Designing a minibinder against pyruvate, phosphate dikinase

The target is pyruvate, phosphate dikinase, an enzyme that interconverts pyruvate and phosphoenolpyruvate.

Target sequence, which may cover a single domain: MAEKLQISAETLTQKIASLQETNPMLGHRGCRLGITQPQIYKMQVEAIFNSAIRLAKEGMVIKPEIMIPLIAEKSELVYLKKLLVEHIGTIFNKHHIEPFPYEIGTMIELPRACFIADQLAEEADFFSFGTNDLTQMTYGFSRDDIGKFIQHYKDKEIMSFDPFQTIDQTGVGELMKIAISKARQVNPNLPIGVCGEVGGDPASIPFFQDIGITYVSCSPYRVPAARLAVAQANLS

Starting binder, 79 residues long: MRIHVGSNGELYPRLLKSLKEAFEAYKEEIDDEAVELLRELIERMEEGGNAPDLRAPLDEDDDGDSGIKIRFILFYDDF

Predicted structure:
């Protein structure tokens, strides 16, 4: 194979190396790709809105919520919103349908985004904290690597919990408080949610309620425990 | 504070079909690097059934809002 494809094998090896996964928080991924390769986002939005419009024509009342990941600058959000709003407008026109409401929000998953959350709140219809990635960047832990050492940390009493399973209130949680406080100064009614593993963690839910999180997203399997934790937090 | 439930979505097959259609419409307007990235996205969706970049719709919340809210994360490598 390789000998018959010698030039192709070298090209394939370079292609594989260029496609090898890097840490996405640090790489050319997420909204960075949406800016350098905007046709990716236009195509995704076309697929989303074609599907939503078909359902609306079937009589459903539907409200798409588009979330842009990895935002670190207000100007990234401004640029992408303009691009998406213009494209969505053309999609409604192509289908000969009156535009129906939709939202464009952002995932808060970088420490920098927390510090500029007031600027982001000027443009976003909602936030959702990407706590898996925010935890990675705040601790300097890879979610994929933590399993190699977290039990040693617990055995040596260096840490008492896995920060990807239960929110780190004194580190990541302080960044969340900063982001919420800044965003609510600009938009007091901004919906702010949590996604990631901690979103359904009963031990974390009282903290999220205390700091003003509007909603948490969790898998169906975690809903009963999450509902109980919310009810318990309301009673205290 | 409300609890939103993610699901693998009754919309997933429709979204995948629409994504393939959009890809065919866009592939001649984009460069080869973008074509490869989009092909990877579609392959992940076909293999997993729950693509990390197209989340299942959230259930209707309890505050009485009319309609169904459907949340989508644009291209985002799940980590």
């Amino acid at each position: 194979m390789a000998e018959k494809l010698q030039i192709s094998a070298e090209t394939l090896t370079q292609k594989i190396a260029s496609l090898q996964e890097t840490n996405p928080m640090l790489g050319h991924r997420g909204c960075r790709l949406g800016i350098t390769q905007p046709q990716i986002y236009k195509m995704q939005v076309e697929a989303i809105f074609n599907s939503a419009i078909r359902l609306a024509k079937e009589g459903m009342v539907i409200k798409p919520e588009i979330m842009i990941p990895l935002i670190a600058e207000k100007s990234e959000l401004v640029y992408l919103k303009k691009l998406l709003v213009e494209h969505i407008g053309t999609i409604f026109n192509k289908h000969h349908i009156e535009p129906f409401p939709y939202e464009i929000g952002t995932m808060i998953e970088l420490p920098r985004a927390c510090f500029i959350a007031d600027q982001l709140a000027e443009e976003a219809d909602f936030f959702s904290f990407g706590t898996n990635d925010l935890t990675q960047m705040t601790y300097g832990f890879s979610r994929d690597d933590i399993g190699k050492f977290i039990q040693h940390y617990k055995d040596k009493e260096i840490m008492s919990f896995d920060p990807f399973q239960t929110i780190d209130q004194t580190g990541v949680g302080e960044l969340m408080k900063i982001a919420i406080s800044k965003a609510r100064q600009v938009n007091p009614n901004l919906p702010i949610g949590v996604c990631g593993e901690v979103g359904g963690d009963p031990a974390s839910i009282p903290f999220f309620q205390d700091i003003g999180i509007t909603y948490v997203s969790c898998s169906p399997y975690r809903v009963p425990a999450a509902r109980l934790a919310v009810a318990q937090a309301n009673l205290s | 504070m409300r609890i939103h439930v993610g699901s693998n979505g009754e919309l997933y097959p429709r979204l995948l079909k629409s994504l393939k259609e959009a890809f065919e419409a866009y592939k001649e307007e984009i460069d080869d690097e973008a074509v490869e990235l989009l092909r990877e996205l579609i392959e992940r969706m076909e293999e997993g059934g729950n693509a990390p970049d197209l989340r299942a719709p959230l259930d209707e919340d309890d505050d009485g809002d009319s309609g169904i809210k459907i949340r989508f994360i644009l291209f985002y490598d799940d980590f």

The site includes the target's strands around Glu65 and Val216, a helix running from Gln39 to Leu55, and helices around Phe208 and Arg227. All structures and binding effects described here are predicted by computation, not measured. Each step mutates the best design so far, called the reference, and is compared with it. Mutated residues always belong to the binder.

1. The first step puts leucine in place of Met1, tyrosine in place of Ala22 and methionine in place of Phe72. On the target, Met1 lies in a patch around Ile205 and Phe208, Ala22 meets Met43, and Phe72 covers Ile48 and Ile66. The design ranks lower than the start, which remains the reference. Leu1 loses the target's Ile205 and Phe208, Tyr22 trades Met43 for Glu46 and Asn50, and Met72 loses Ile66. Reduced hydrophobic packing is a likely cause, though no single mutation can be blamed.

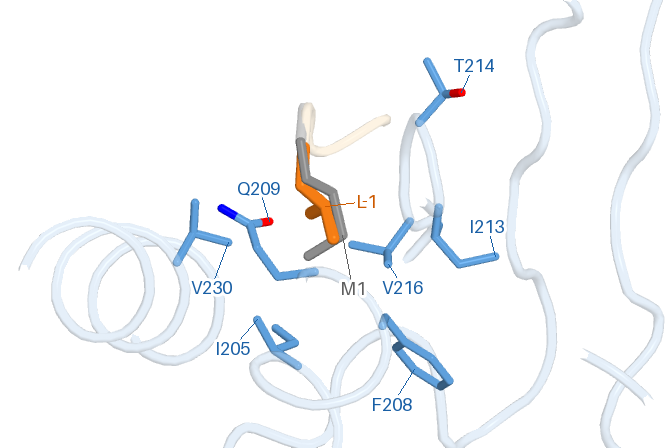
Leucine in place of Met1 near target Ile205, Phe208 and Val230, with the old side chain gray, the new one orange and target residues blue. Each close-up shows one of several predicted models, with close polar atoms joined by dashes; the description keeps to bonds found in a majority of the models.

2. Tyrosine goes in place of Arg14, isoleucine in place of Leu15 and arginine in place of Lys69. Arg14 contacts target Leu55 and forms a salt bridge with Glu58, Leu15 only grazes that helix, and Lys69 rests on target Glu65. The modelled interface improves, and this design becomes the reference. Tyr14 lies against target Arg54 and hydrogen-bonds to it, Ile15 settles onto target Ala47 and Ile48, and Arg69 forms a salt bridge with target Glu65. Closer helix packing and the new charge pair may both contribute.

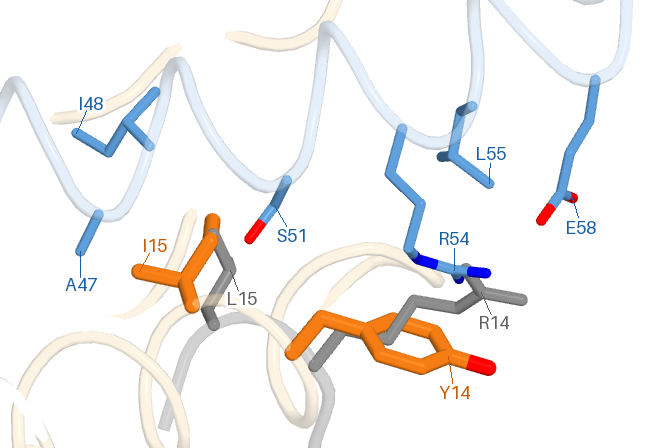
Tyrosine in place of Arg14 and isoleucine in place of Leu15, with target Ala47, Ile48, Ser51 and Arg54.

3. This step tries arginine in place of Glu10, lysine in place of Arg69 and leucine in place of Phe72. On the target, Glu10 skims Leu55 and Met60, Arg69 pairs with Glu65, and Phe72 contacts Ile48, Pro64 and Ile66. The result is inferior by the score and is dropped. Arg10 finds no lasting partner, Lys69 lacks the salt bridge, and Leu72 gives up target Pro64 and Ile66 while gaining Gln44. Losing the charge pair or the aromatic ring could account for the decline.

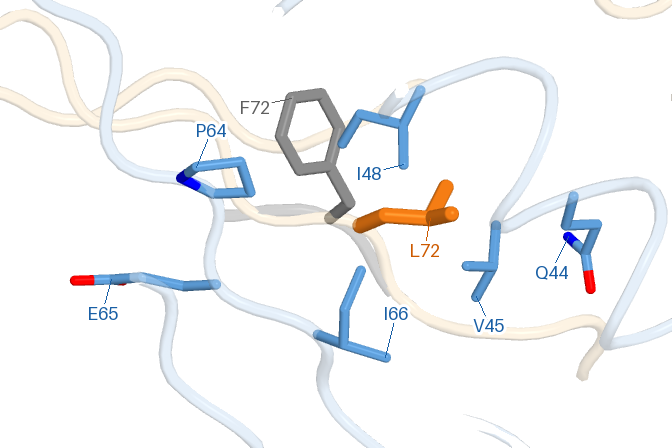
Leucine in place of Phe72, with target Gln44, Ile48, Pro64 and Ile66.

4. Asparagine in place of Met1 comes with glutamine in place of Arg2. Met1 occupies the target's Phe208 patch, and the backbone of Arg2 hydrogen-bonds to target Thr214 and Val216. The modelled interface deteriorates, so the reference stands. Asn1 holds only a backbone hydrogen bond to target Gln209, Gln2 loses the strand pairing, and binder Ile3 moves toward target Phe208. A polar first residue probably suits this greasy patch poorly, letting the strand slip.

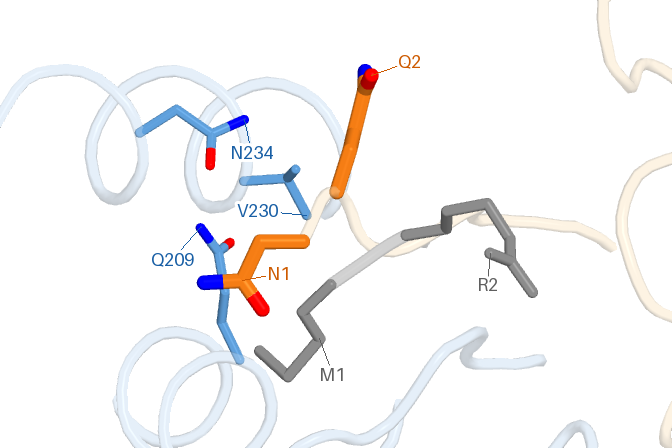
Asparagine in place of Met1 and glutamine in place of Arg2 near target Gln209, Val230 and Asn234, with the old binder overlaid on the new pose.

5. Next come histidine in place of Met1, again at the target's Phe208 patch, and arginine in place of Glu40, which has no stable target contact. The variant ranks lower and is set aside. His1 sits against target Gln209 and Gly212, while Arg40 remains unengaged. Binder Ile3 again shifts into the vacated patch, and Arg2 loses its backbone pairing. The repeated pattern suggests that methionine helps hold this strand in register.

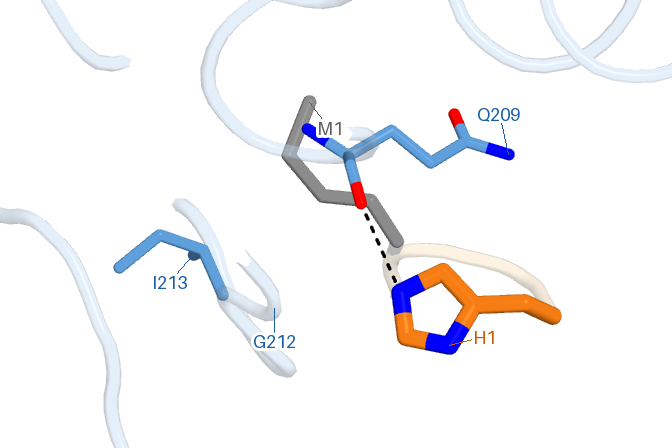
Histidine in place of Met1 near target Gln209, Gly212 and Ile213, with the old binder overlaid on the new pose.

6. Glutamine in place of Arg2 is now combined with alanine in place of Ile70. Both original residues pair with target strands through the backbone, and Ile70 also touches target Ile62. The ranking is essentially unchanged, and the reference is kept. Both new residues preserve the pairing, although Ala70 no longer reaches Ile62. These positions appear to work mainly through the backbone, which points to Asn1 as the likelier problem in step 4.

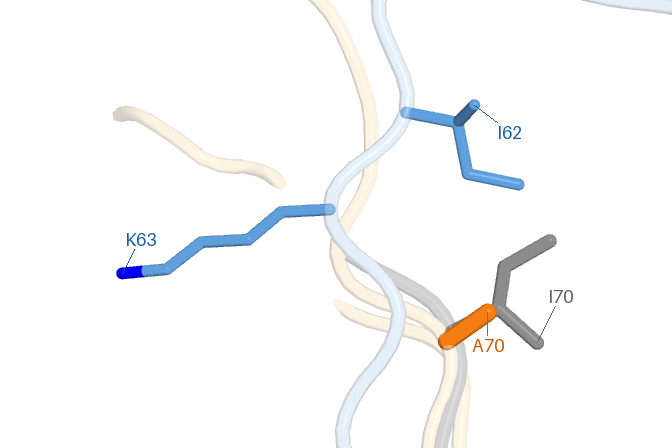
Alanine in place of Ile70, with target Ile62 and Lys63.

7. Tyrosine goes in place of Ile3, which lies against target Ala226, Arg227 and Val230, and histidine in place of Glu33, which brushes target His28. By the score this design is inferior, and it is not kept. Tyr3 hydrogen-bonds to target Arg227 but loses Ala226 and Val230, while His33 stays peripheral. A bulky ring with a polar tip probably fits this surface less well than isoleucine.

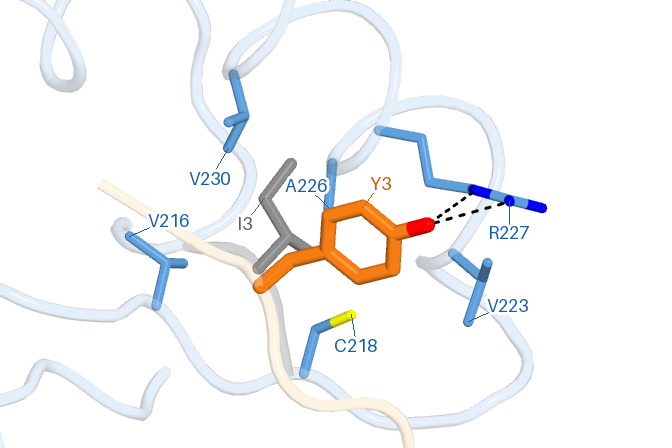
Tyrosine in place of Ile3, with target Ala226, Arg227 and Val230.

8. This step puts glutamine in place of Val5, which touches target Pro220 and Val223, and valine in place of Ile15, which touches target Ala47 and Ile48. The design ranks higher and becomes the reference. Gln5 retains only Pro220, Val15 keeps the contacts of isoleucine, and binder Ile3 gains a backbone hydrogen bond to target Arg227. Some packing is lost elsewhere, including that of binder Phe72 on target Ile66, so the contacts do not readily explain the gain.

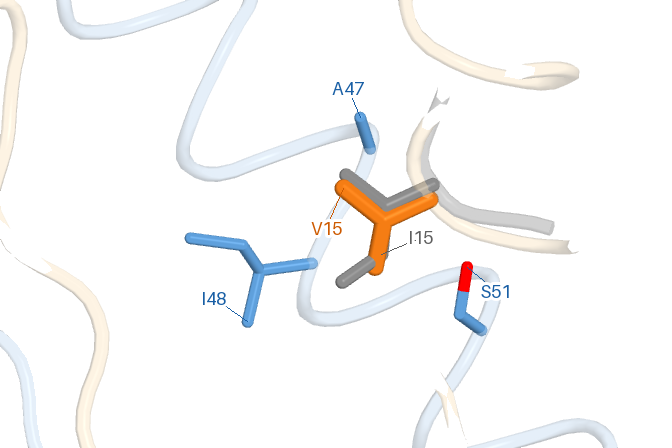
Valine in place of Ile15, with target Ala47, Ile48 and Ser51.

9. The mutations are asparagine in place of Asp53, arginine in place of Phe72 and threonine in place of Ile73. On the target, Asp53 makes a backbone hydrogen bond to Ser217, Phe72 rests on Ile48, and Ile73 contacts Met67, Pro69 and Met107. The modelled interface deteriorates sharply, and all are discarded. The binder shifts, Asn53 and Thr73 have no stable contacts, and Arg72 keeps only its backbone pairing with target Glu65. Charged and polar side chains are likely costly to bury against these nonpolar surfaces.

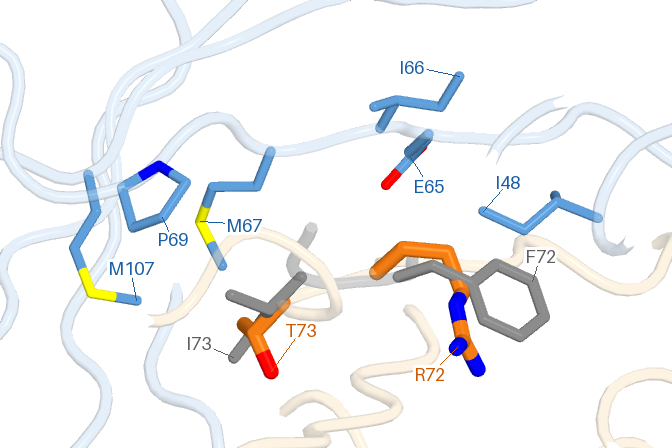
Arginine in place of Phe72 and threonine in place of Ile73, with target Ile48, Met67, Pro69 and Met107.

10. Tyrosine in place of Leu11 accompanies asparagine in place of Leu74. Leu11 nestles among target Ala52, Leu55 and Ile62, and Leu74 among target Tyr41, Gln44, Val45 and Ile66. This variant ranks far lower, leaving the reference as it is. In an altered pose, Tyr11 still finds hydrophobic partners, but Asn74 only grazes target Met60 and Val61. Binder Arg69 now pairs with target Met67, as Leu74 did. Loss of a hydrophobic anchor plausibly lets the strand slide, though the bulk of Tyr11 may contribute.

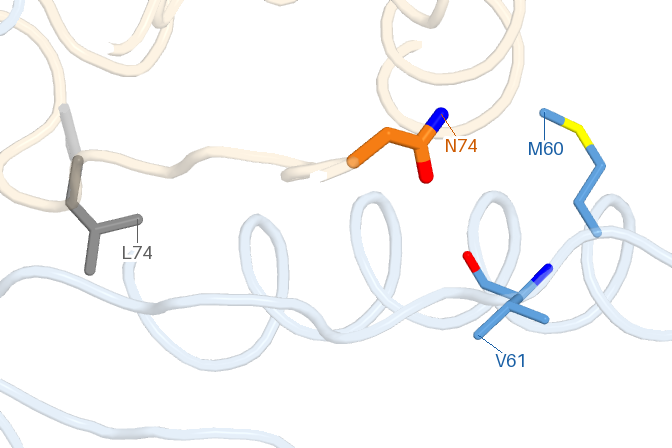
Asparagine in place of Leu74 near target Met60 and Val61, with the old binder overlaid on the new pose.

11. Valine goes in place of Ile3 and arginine in place of Leu19. Ile3 contacts target Val216, Val223, Ala226, Arg227 and Val230, while Leu19 rests on target Met43. The design is far inferior by the score and is rejected. The binder cannot be placed reliably on the target, so there are no new contacts to interpret. Valine may underfill its pocket, or arginine may disrupt the packing between helices, but both are conjectures.

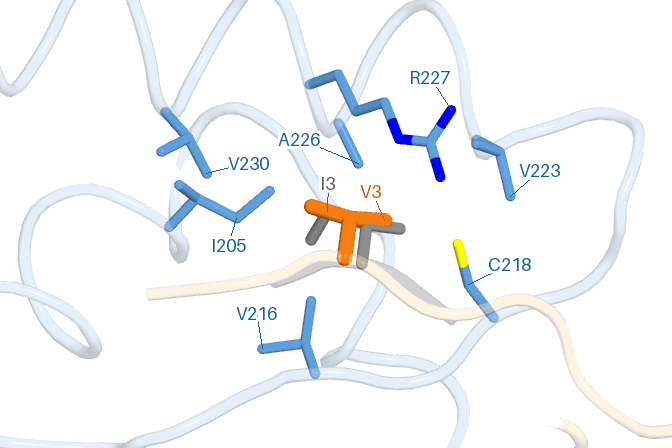
Valine in place of Ile3, with target Val216, Val223, Ala226, Arg227 and Val230.

12. Histidine in place of Gly6 is paired with leucine in place of Ala22. Gly6 makes only glancing contact with target Ser217 and Cys218, as does Ala22 with target Met43. The result is superior by the score and is carried forward as the reference. His6 lies against Ser217 and Cys218 and pairs with the latter's backbone, while Leu22 spans target Met43, Glu46 and Ala47. Both seem to fill unused space. Unlike the tyrosine of step 1, leucine extends its reach without leaving Met43.

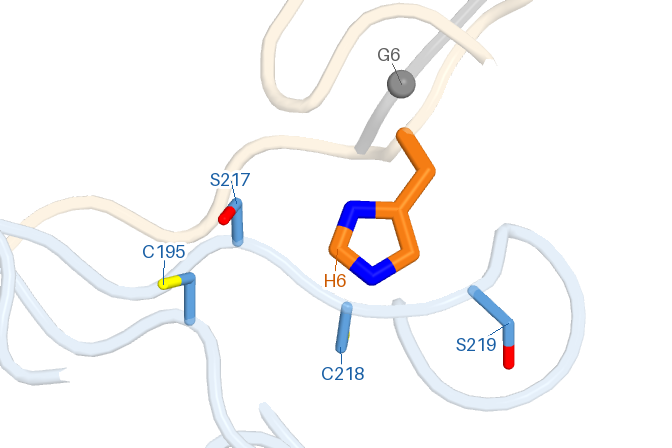
Histidine in place of Gly6, with target Cys195, Ser217, Cys218 and Ser219.

13. This step tries tyrosine in place of His4, glutamate in place of Asp65 and glycine in place of Phe75. His4 rests on target Tyr215, Asp65 has no lasting partner, and Phe75 touches target Leu33 and Ile40. The design ranks about level with the reference and is not adopted. Tyr4 adds a hydrogen bond to target Glu65 and contact with Ser217, the binder's new glutamate stays free, and Gly75 loses the ring's packing. Gains and losses may cancel, or each may matter little.

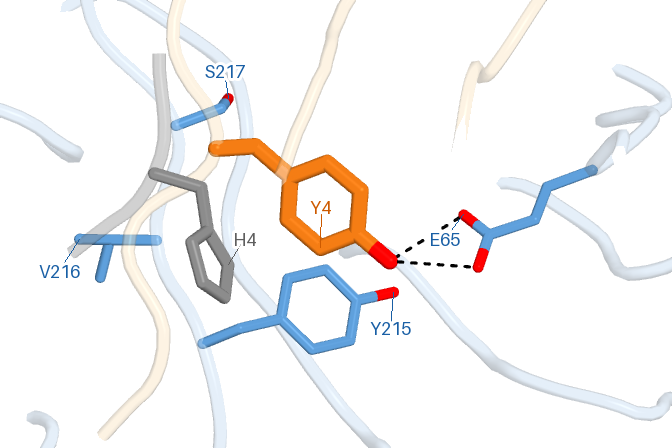
Tyrosine in place of His4, with target Glu65, Tyr215 and Ser217.

14. Asparagine goes in place of Ser18, which touches target Ala47 and hydrogen-bonds to Asn50, and arginine in place of Tyr26, which skims target Met43. The score hardly moves, and the reference stays. Asn18 preserves the contacts of serine. Arg26 forms a salt bridge with target Glu46 but also approaches target Lys94, whose like charge may offset the benefit.

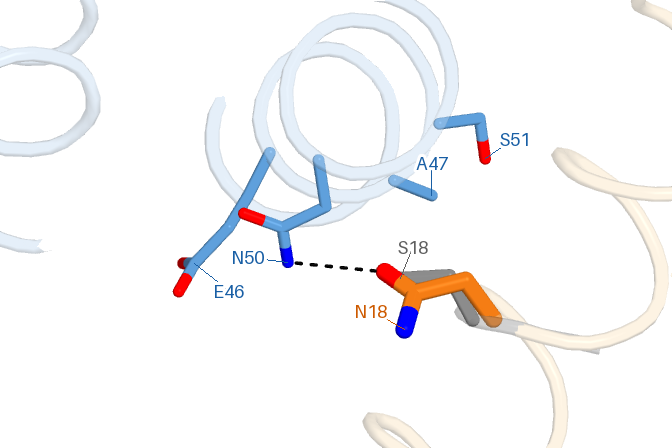
Asparagine in place of Ser18, with target Ala47 and Asn50.

15. Lysine in place of Arg71 comes with histidine in place of Asp77. Arg71 forms a salt bridge with target Glu65, hydrogen-bonds to Tyr215 and lies against Met67 and Phe126, while Asp77 sits loosely near target Arg29. The modelled interface deteriorates, and neither mutation is kept. Lys71 retains the same partners and His77 remains marginal, so local contacts do not explain the result. Farther away, binder Ile3 loses contact with target Val216 and Val230, which may play a part.

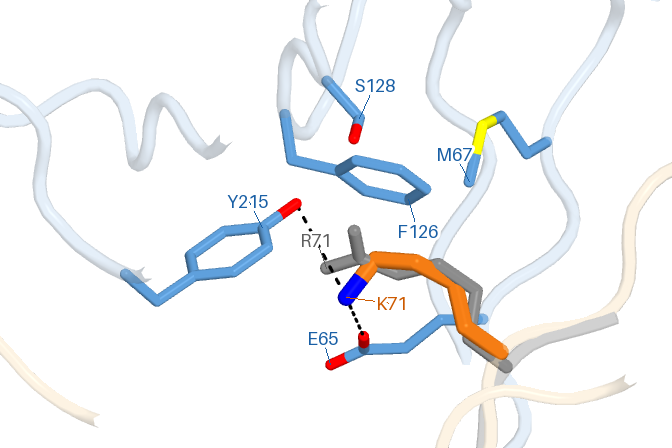
Lysine in place of Arg71, with target Glu65, Met67, Phe126 and Tyr215.

The best design overall comes from step 12 and ranks far higher than the start. It carries glutamine in place of Val5, histidine in place of Gly6, tyrosine in place of Arg14, valine in place of Leu15, leucine in place of Ala22 and arginine in place of Lys69.

Final sequence: MRIHQHSNGELYPYVLKSLKELFEAYKEEIDDEAVELLRELIERMEEGGNAPDLRAPLDEDDDGDSGIRIRFILFYDDF

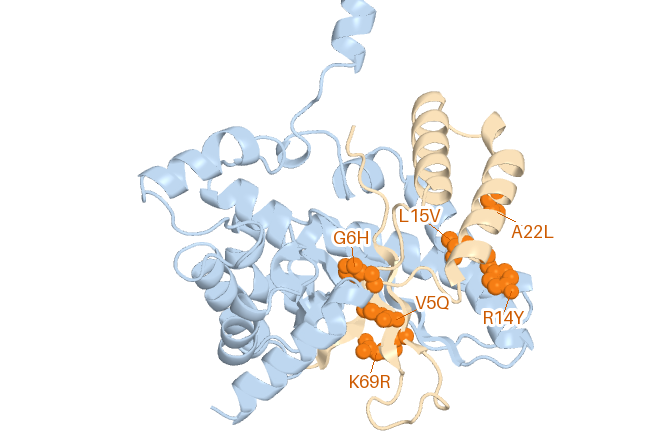
The final complex, with the target pale blue, the binder pale orange and the side chains that differ from the start as orange spheres.

The predictions favor a binder that pairs its backbone with both target strands and secures that pairing with hydrophobic side chains. On one side, binder Met1 fills the target's Phe208 patch and Ile3 fits beside target Ala226 and Val230. On the other, binder Phe72, Ile73 and Leu74 cover target Ile48, Met67 and Val45, respectively. Arginines at binder positions 69 and 71 complement target Glu65, whereas positions 2 and 70 appear more tolerant as long as their backbone bonds survive.

Along the target helix from Met43 to Leu55, the favored binder has aliphatic side chains at positions 11, 15, 19 and 22, with Tyr14 against target Arg54. Binder His6 adds contact at target Cys218. Because the mutations come in groups, these individual preferences are inferences. The predictions argue against polar or charged residues at the hydrophobic anchors, and against assuming that a similar side chain will serve at binder positions 1, 3, 71 or 72.